Target, the translation repressor RelE from Alphaproteobacteria (possibly a single domain of it): MNKPFWKVVFTTKSEKTFFKLEVKVQKQIQGYLRTKIATSMNPRRLGKPLSGKLSGFWRYRVGDYRLICSIQDDELIVLMVTIGHRKDIYH

Starting binder, a nanobody of 124 residues: QVQLQESGGGLVQTGGSLRLSCKASGRTDLGQANAWSRQAPGKQREFVASITRSIGRTYYSGSVKGRFTVSRDNAKETVYLQMNDLKPEDSAVYYCAAARILVGAGDLSSYDYWGRGTQVTVSS

Predicted complex (target, then binder):
């Protein structure tokens, strides 16, 4: 039985942030998302849930960067909301 | 399995115009980024143009910049390539592509799905 693939979607803000990153970082994030997240496997098998003011969001780590996402199960979408360097993204 | 279907190819005279279309088959969408590539006989497939879904960021190869325009109609789940001021060197099979995630400029290797192609022939 073929399982549907999860889609990774970027918000307008996160897409703009992504293209401002160094090309090396862009490729690292692309590789992670393509091979680990945008698959038929459970996107929650990796990363961690966030709490507090960010409750309901999910976080992935790629090198020095953090990907904050909203996982939308009904649509099979991992929505990339925020991309930032670990020093800048949250407490 | 996602399949892409190109249409709009054909024979046109130098200086003419064509508009190519690309739709995803079945219930699949066009993904997060789309590209057009082309391949002439005896040559390697080359990047032509690309567009992202969210902000519509476009990229063009130097050989087509200013003459070709890539666009996306999300309501129709269709990607277009408007080709103006066509030249004989534009003759090729044109392929449409889609990717599940964002893809940078000119990076054809990162696209997940490709169409079967549509022939464009530009006569002198």
């Amino acid at each position: 039985m073929n399982k549907p693939f999860w889609k990774v979607v970027f918000t307008t803000k996160s897409e703009k942030t992504f293209f401002k990153l160094e090309v090396k970082v862009q490729k690292q994030i692309q590789g992670y998302l393509r091979t680990k997240i945008a698959t038929s496997m459970n996107p929650r098998r990796l990363g961690k849930p966030l709490s507090g003011k960010l409750s309901g969001f999910w976080r992935y780590r790629v090198g020095d960067y953090r990907l904050i996402c909203s996982i939308q199960d009904d649509e099979l979408i991992v929505l990339m909301v925020t991309i930032g360097h670990r020093k800048d993204i949250y407490h | 399995q996602v399949q892409l279907q190109e249409s709009g190819g054909g024979l046109v005279q130098t200086g003419g115009s064509l508009r190519l279309s690309c739709k995803a088959s079945g219930r699949t969408d066009l993904g997060q980024a789309n590209a057009w590539s082309r391949q002439a006989p005896g040559k390697q497939r080359e990047f032509v143009a690309s567009i992202t879904r969210s902000i519509g960021r476009t990229y063009y190869s130097g050989s087509v910049k200013g003459r070709f325009t890539v666009s996306r109609d999300n309501a129709k789940e269709t990607v277009y390539l408007q080709m103006n001021d066509l030249k004989p060197e534009d003759s090729a099979v044109y392929y449409c592509a889609a990717a599940r995630i964002l893809v940078g400029a000119g990076d054809l290797s990162s696209y997940d799905y490709w169409g079967r192609g549509t022939q464009v022939t530009v006569s002198s």

The site on RelE spanned a strand (Lys7 to Phe10), a helical stretch bearing Glu15, Phe18 and Phe19, and another bearing Lys27, Gln30, Leu33 and Arg34. At the start, the binder's CDR1 lay by the strand, CDR2 faced Glu15 and Phe19, and CDR3 reached across both helices. Binder Asp29 and Asp112 formed salt bridges with target Lys7 and Arg34, respectively.

All structures and binding outcomes described here were computed, and none was measured. Numbering is sequential along each chain rather than by an antibody scheme. Every edit was to the binder, and each mutant was built on and compared with the current lead, initially the starting design.

## Ile55→Asn

Ile55 in CDR2 rested against target Thr12, Glu15 and Lys16, and its backbone hydrogen-bonded to Glu15. The Asn mutant scored level with the current lead and was not kept. The backbone bond survived and the packing went, while binder Thr52 and Ser54 gained contacts with Glu15, perhaps compensating.

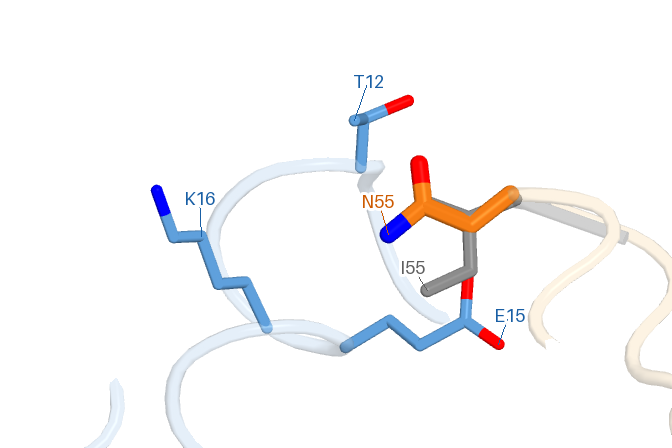
Ile55→Asn beside Thr12, Glu15 and Lys16, with the old side chain gray, the new one orange and target residues blue. These views use one predicted model apiece and draw its polar contacts as dashes; the description keeps to bonds found in a majority of the models.

## Asp107→Gly

Asp107 in CDR3 only grazed target Lys27. Replacing it with Gly left predicted binding essentially unchanged, so Asp stayed. Gly made no lasting contact, although binder Ile101 now met target Leu33. The acid apparently had contributed little.

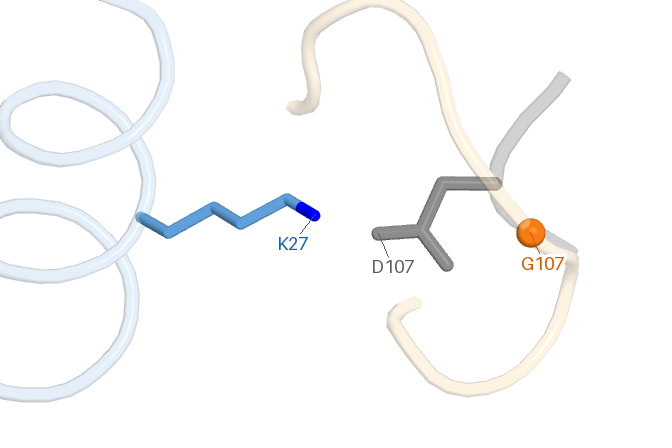
Asp107→Gly near target Lys27.

## Ser110→Asp

Ser110 in CDR3 hydrogen-bonded through its backbone to target Arg34. The Asp mutant was a better predicted binder and became the current lead. It kept that bond and added a salt bridge to Lys27. Opposite charge facing this basic helix may have helped, at least in this background.

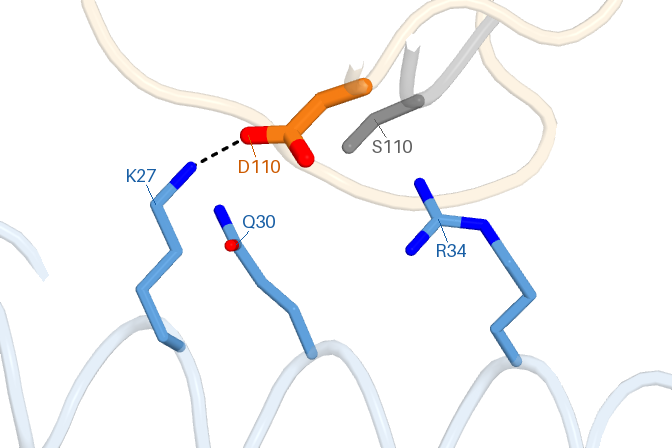
Ser110→Asp with target Lys27, Gln30 and Arg34.

## Ser54→Val

Ser54 in CDR2 formed hydrogen bonds to the target backbone at Phe10 and Thr12. With Val there, the design was predicted to bind more tightly, and the edit was carried forward. Val gave up those bonds and settled against Thr12, suggesting that a compact nonpolar group suited the spot better than a hydroxyl.

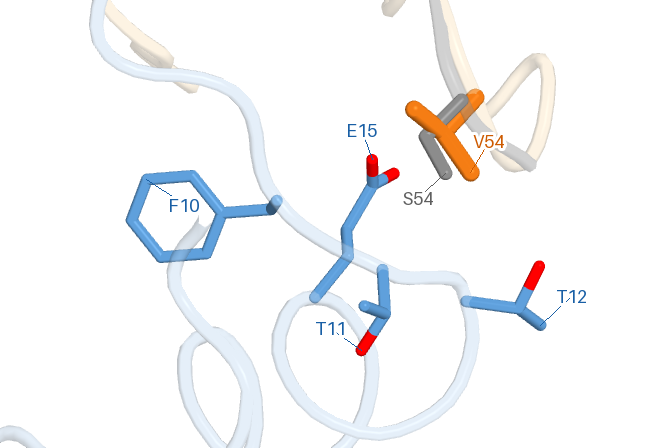
Ser54→Val with target Phe10, Thr11, Thr12 and Glu15.

## Gln32→Glu

Gln32 in CDR1 leaned on target Val9. The Glu mutant was neither a better nor a poorer predicted binder, and the current lead stood. Glu, nearly identical in shape, made the same contact, and its charge found no partner.

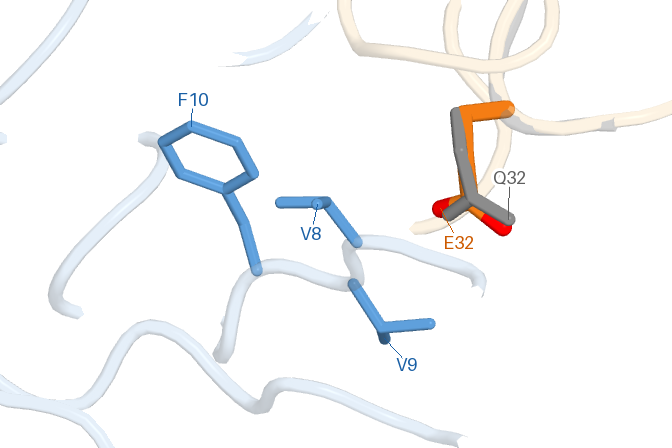
Gln32→Glu beside target Val8, Val9 and Phe10.

## Ile101→Val

Ile101 in CDR3 lay against target Gln30, Leu33 and Arg34. The Val mutant scored above the current lead and replaced it. Val retained all these partners. Binder Arg100 and Ser109 gained hydrogen bonds to Arg34 and Tyr59 met Phe19, while Leu102 and Asp110 lost backbone bonds to Gln30 and Arg34, respectively. The smaller side chain may have let the loop seat more comfortably.

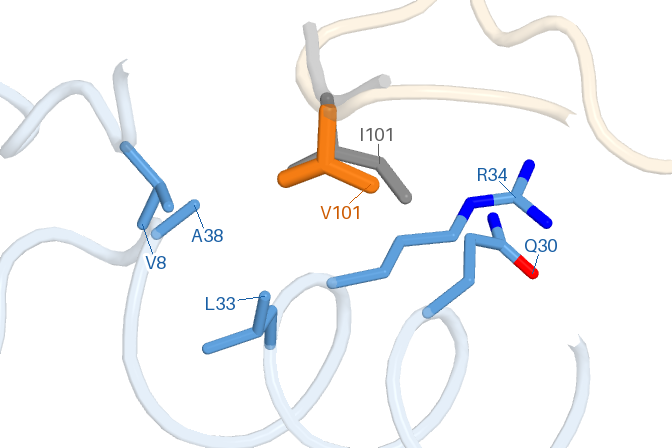
Ile101→Val among target Val8, Gln30, Leu33, Arg34 and Ala38.

## Ile55→Ala and Ala105→Asn

Ile55 touched target Glu15 and Lys16, with a backbone bond to Glu15, whereas Ala105 in CDR3 had no consistent partner. The double mutant was expected to be a stronger binder, and both edits were retained. Ala55 only brushed Thr12 and Glu15, but Asn105 reached Phe19. Binder Thr52 gained packing against Glu15, while Tyr59 and Ser109 lost their recent contacts. Either the smaller residue at 55 or the added coverage of Phe19 could have been responsible.

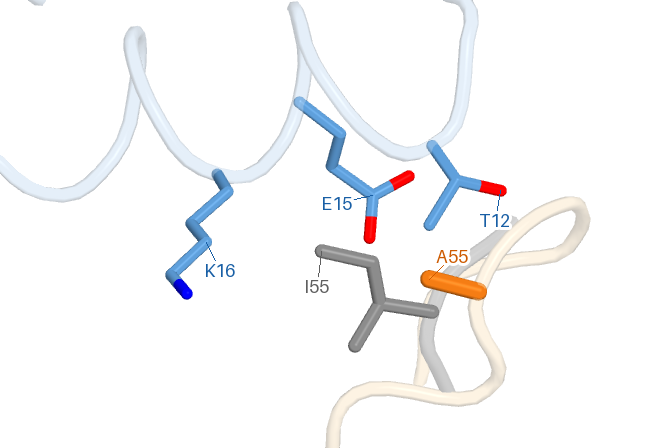
Ile55→Ala beside target Thr12, Glu15 and Lys16.

## Val54→Phe

Val54 by now sat in light contact with target Val9 to Thr12 and Glu15. The Phe mutant scored far below the current lead and was discarded. Its ring lay against Val9, and was probably too bulky for the niche that had accommodated Ser and Val.

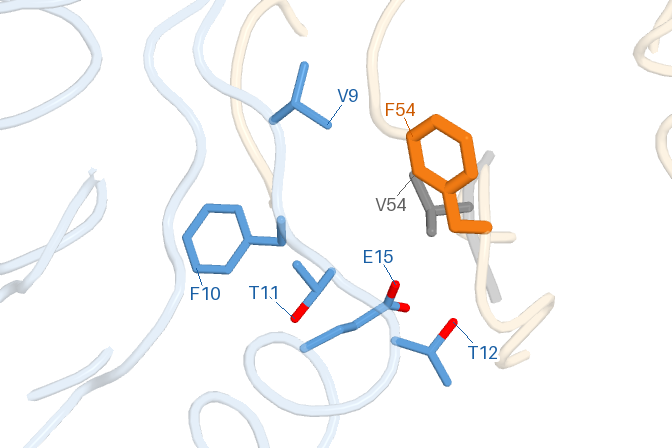
Val54→Phe with target Val9 to Thr12 and Glu15.

## Thr52→Leu

Thr52 in CDR2 hydrogen-bonded to target Glu15 and nestled against both Glu15 and Phe19. Leu made the design a much poorer predicted binder and was rejected. Only the Phe19 contact remained, and binder Leu102 also lost Glu15. Removing the hydroxyl likely left the target's carboxylate without a well-placed partner.

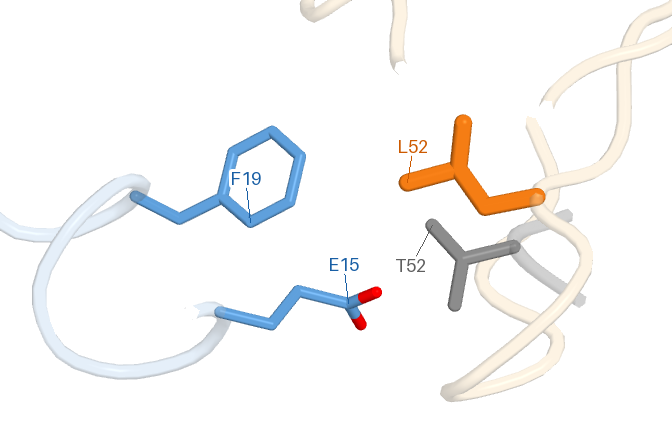
Thr52→Leu with target Glu15 and Phe19.

## Val101→Asn

Val101 was seated against target Leu33 and Arg34. The Asn mutant was predicted to bind far more weakly, so Val remained. Asn merely skimmed Val8, Arg34 and Ala38, and binder Arg100 lost its bond to the Arg34 backbone. A polar amide seemed a poor match for this largely hydrophobic patch.

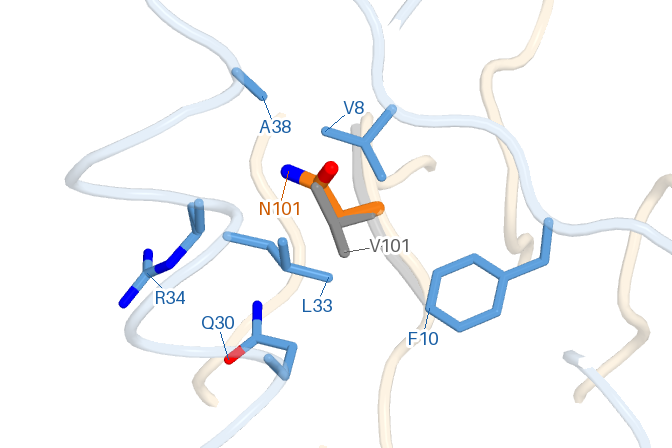
Val101→Asn among target Val8, Phe10, Gln30, Leu33, Arg34 and Ala38.

## Thr52→Asn

This edit put an amide in place of the threonine that bonded to target Glu15 and touched Phe19. The mutant scored well below the current lead and was dropped. Asn hardly reached either residue, and new contacts from binder Val54, Ala55 and Ser109 did not make up the difference. Polarity alone was apparently insufficient without threonine's geometry.

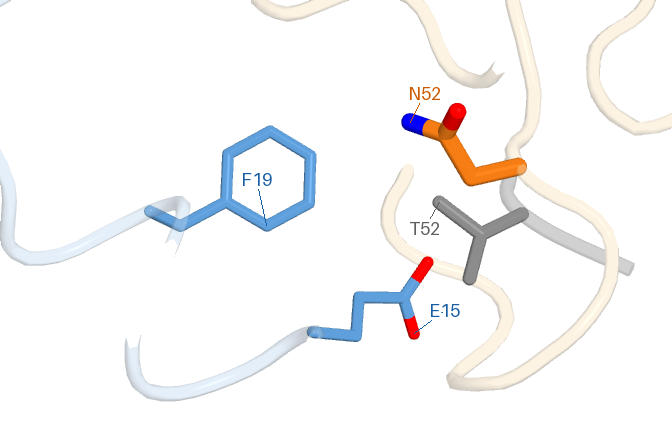
Thr52→Asn with target Glu15 and Phe19.

## Thr52→Pro and Leu102→Asp

Thr52 engaged target Glu15 and Phe19, while Leu102 in CDR3 lay against Phe10, Glu15 and Phe18. Together the edits gave a much poorer predicted binder, and neither was kept. Pro52 scarcely touched Glu15. Asp102 lay by Val9, formed a backbone bond with Val8 and brought a like charge near Glu15, while binder Gln32, Arg100 and Val101 also gained strand contacts. The lost hydroxyl, lost aromatic packing and repulsion could each have contributed.

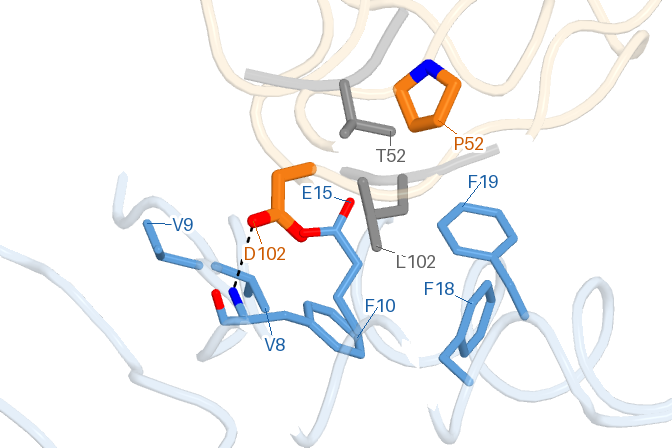
Leu102→Asp and Thr52→Pro with target Val8 to Phe10, Glu15, Phe18 and Phe19.

## Thr52→Ile

Ile preserved the branched shape of Thr52 but lacked the hydroxyl that bonded to target Glu15. This mutant was expected to be a far weaker binder and was set aside. As with Leu, Phe19 stayed in contact while both position 52 and Leu102 lost Glu15; Val101 gained Val8. The pattern again pointed to the hydrogen bond.

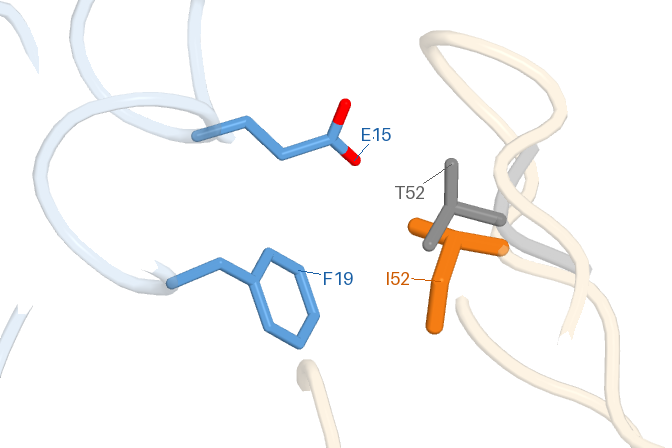
Thr52→Ile with target Glu15 and Phe19.

## Asp110→Thr

Asp110 now formed salt bridges with target Lys27 and Arg34, touched Gln30 and had a backbone bond to Arg34. The Thr mutant scored about the same as the current lead, which was retained. Only the salt bridges disappeared, implying that they added little by this stage, perhaps because water competes well for surface charges.

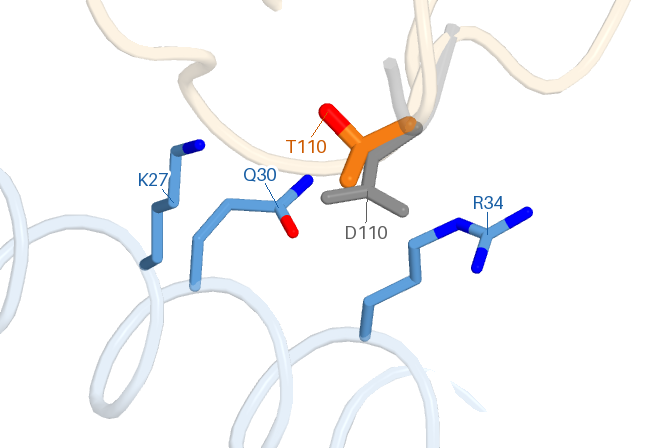
Asp110→Thr with target Lys27, Gln30 and Arg34.

## Leu102→Ile

Leu102 contacted target Phe10, Glu15 and Phe18. Exchanging it for Ile made no real difference to predicted binding, and Leu was kept. Ile held the same partners and added Phe19. The aromatic patch seemed to accept either aliphatic isomer.

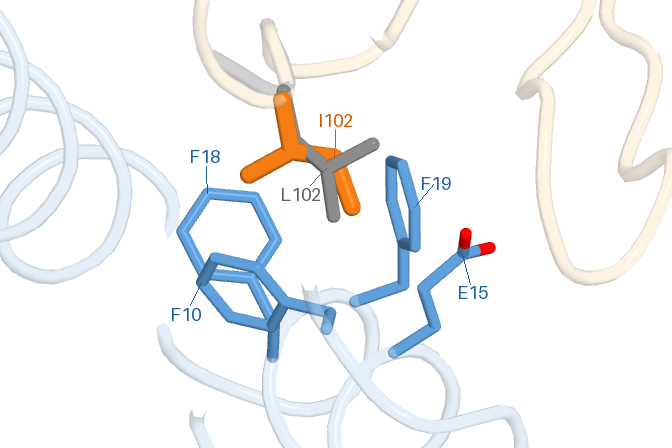
Leu102→Ile among target Phe10, Glu15, Phe18 and Phe19.

## Gln32→Glu and Asp110→Ser

Gln32 lightly touched target Val8 and Val9, and Asp110 held its salt bridges to Lys27 and Arg34 along with its Gln30 contact and backbone bond. The double mutant was predicted to bind more tightly and became the current lead, restoring the original residue at 110. Glu32 remained peripheral, Ser110 only grazed Gln30 and Arg34, and binder Val101 gained a backbone bond to Gln30. These contacts did not clearly explain the gain. Gln32→Glu alone had been neutral in an earlier background, but neither edit was isolated in this one.

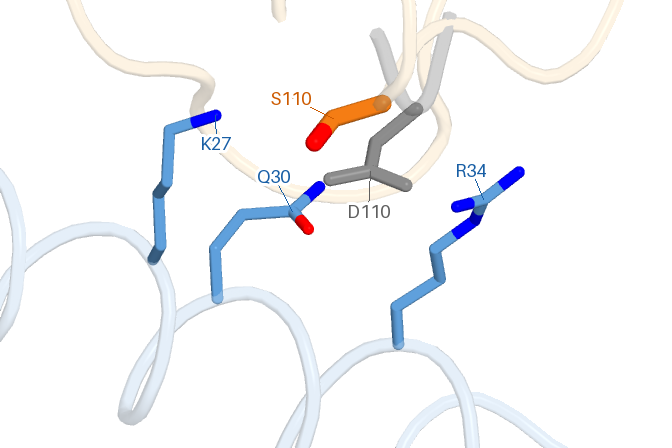
Asp110→Ser with target Lys27, Gln30 and Arg34.

## Val101→Leu and Asp107→Tyr

Val101 bonded through its backbone to target Gln30 and rested on Leu33 and Arg34, while Asp107 was just within reach of Lys27. This mutant scored below the current lead and was not pursued. Leu101 touched Val8, Gln30, Leu33 and Arg34 but lost the backbone bond, and Tyr107 met Val23 and Lys27. Binder Arg57 and Ser110 also gained contacts. Extra bulk at either edited position may have unsettled the loop.

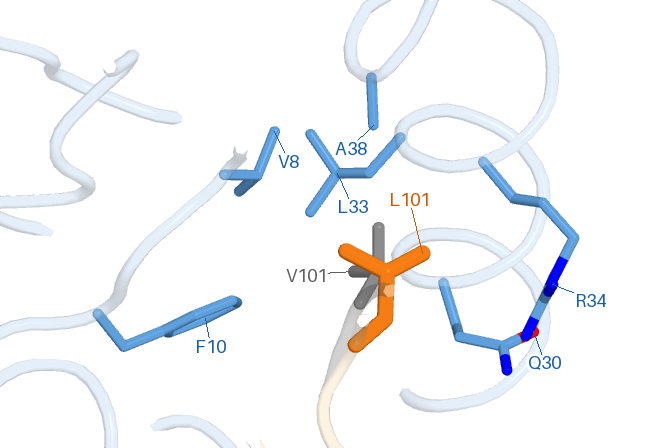
Val101→Leu among target Val8, Phe10, Gln30, Leu33, Arg34 and Ala38.

## Leu102→Tyr

Leu102 was now surrounded by target Phe10, Glu15, Phe18 and Phe19. With Tyr, the design was predicted to bind much more weakly, and the edit was rejected. The mutant could not be placed reliably on the target, so its contacts were unknown. The phenolic ring may have been too large for a space that suited Leu and Ile.

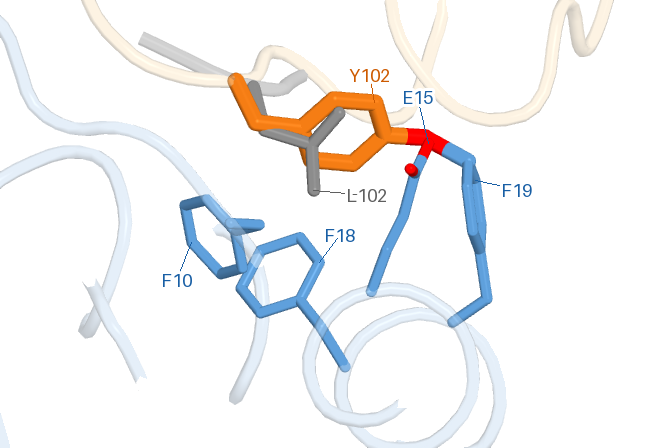
Leu102→Tyr with target Phe10, Glu15, Phe18 and Phe19.

## Val103→Leu

Val103 in CDR3 made only glancing contact with target Phe18, Phe19 and Gln30. The Leu mutant scored on a par with the current lead and was not adopted. Leu settled against Gln30 and binder Ala55 against Glu15, neither with evident benefit.

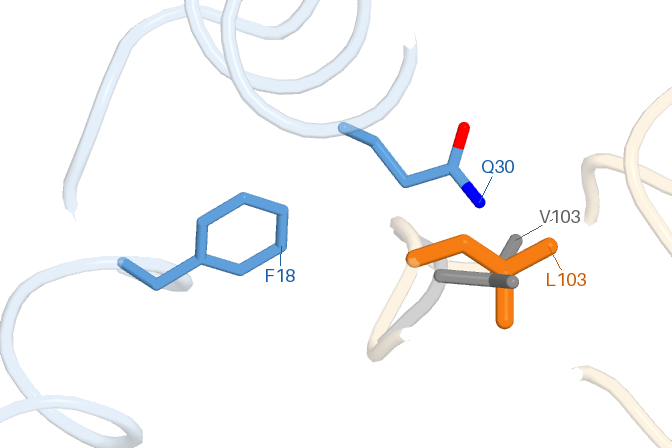
Val103→Leu with target Phe18 and Gln30.

## The best design and what RelE wants

The best design overall: QVQLQESGGGLVQTGGSLRLSCKASGRTDLGEANAWSRQAPGKQREFVASITRVAGRTYYSGSVKGRFTVSRDNAKETVYLQMNDLKPEDSAVYYCAAARVLVGNGDLSSYDYWGRGTQVTVSS

It carried Gln32→Glu, Ser54→Val, Ile55→Ala, Ile101→Val and Ala105→Asn. It was a far better predicted binder than the starting design, and its interface was modelled with confidence.

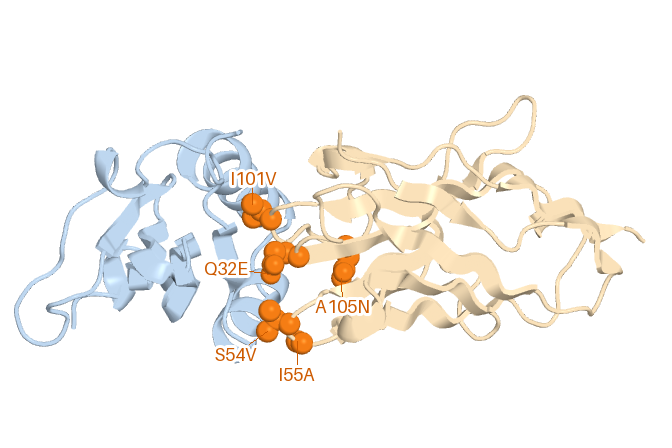
The final complex, with the target pale blue, the binder pale orange and side chains that differ from the start as orange spheres.

The predictions favored an interface built on three binder positions. Position 52 needed threonine, whose hydroxyl bonded to target Glu15. Position 101 did best with a small branched hydrophobe, Val, against Leu33 and Arg34. Position 102 suited Leu or Ile against Phe10, Phe18 and Phe19. Around this core, binder Arg57 and Asn105 covered Phe19, Arg100 bonded to the target backbone at Arg34 and Ala38, and Asp29 and Asp112 paired with Lys7 and Arg34, although none of these was tested alone. Compact Val was preferred at 54, while 55, 103 and 107 tolerated change and a charge at 110 was ultimately dispensable.

The predictions argued against replacing Thr52, placing aromatic rings at 54 or 102, or putting a polar amide at 101. An acid at 102, near target Glu15, was also suspect, though it appeared only alongside another edit. Added contacts did not reliably improve predicted binding, and a close fit at the core seemed to matter more.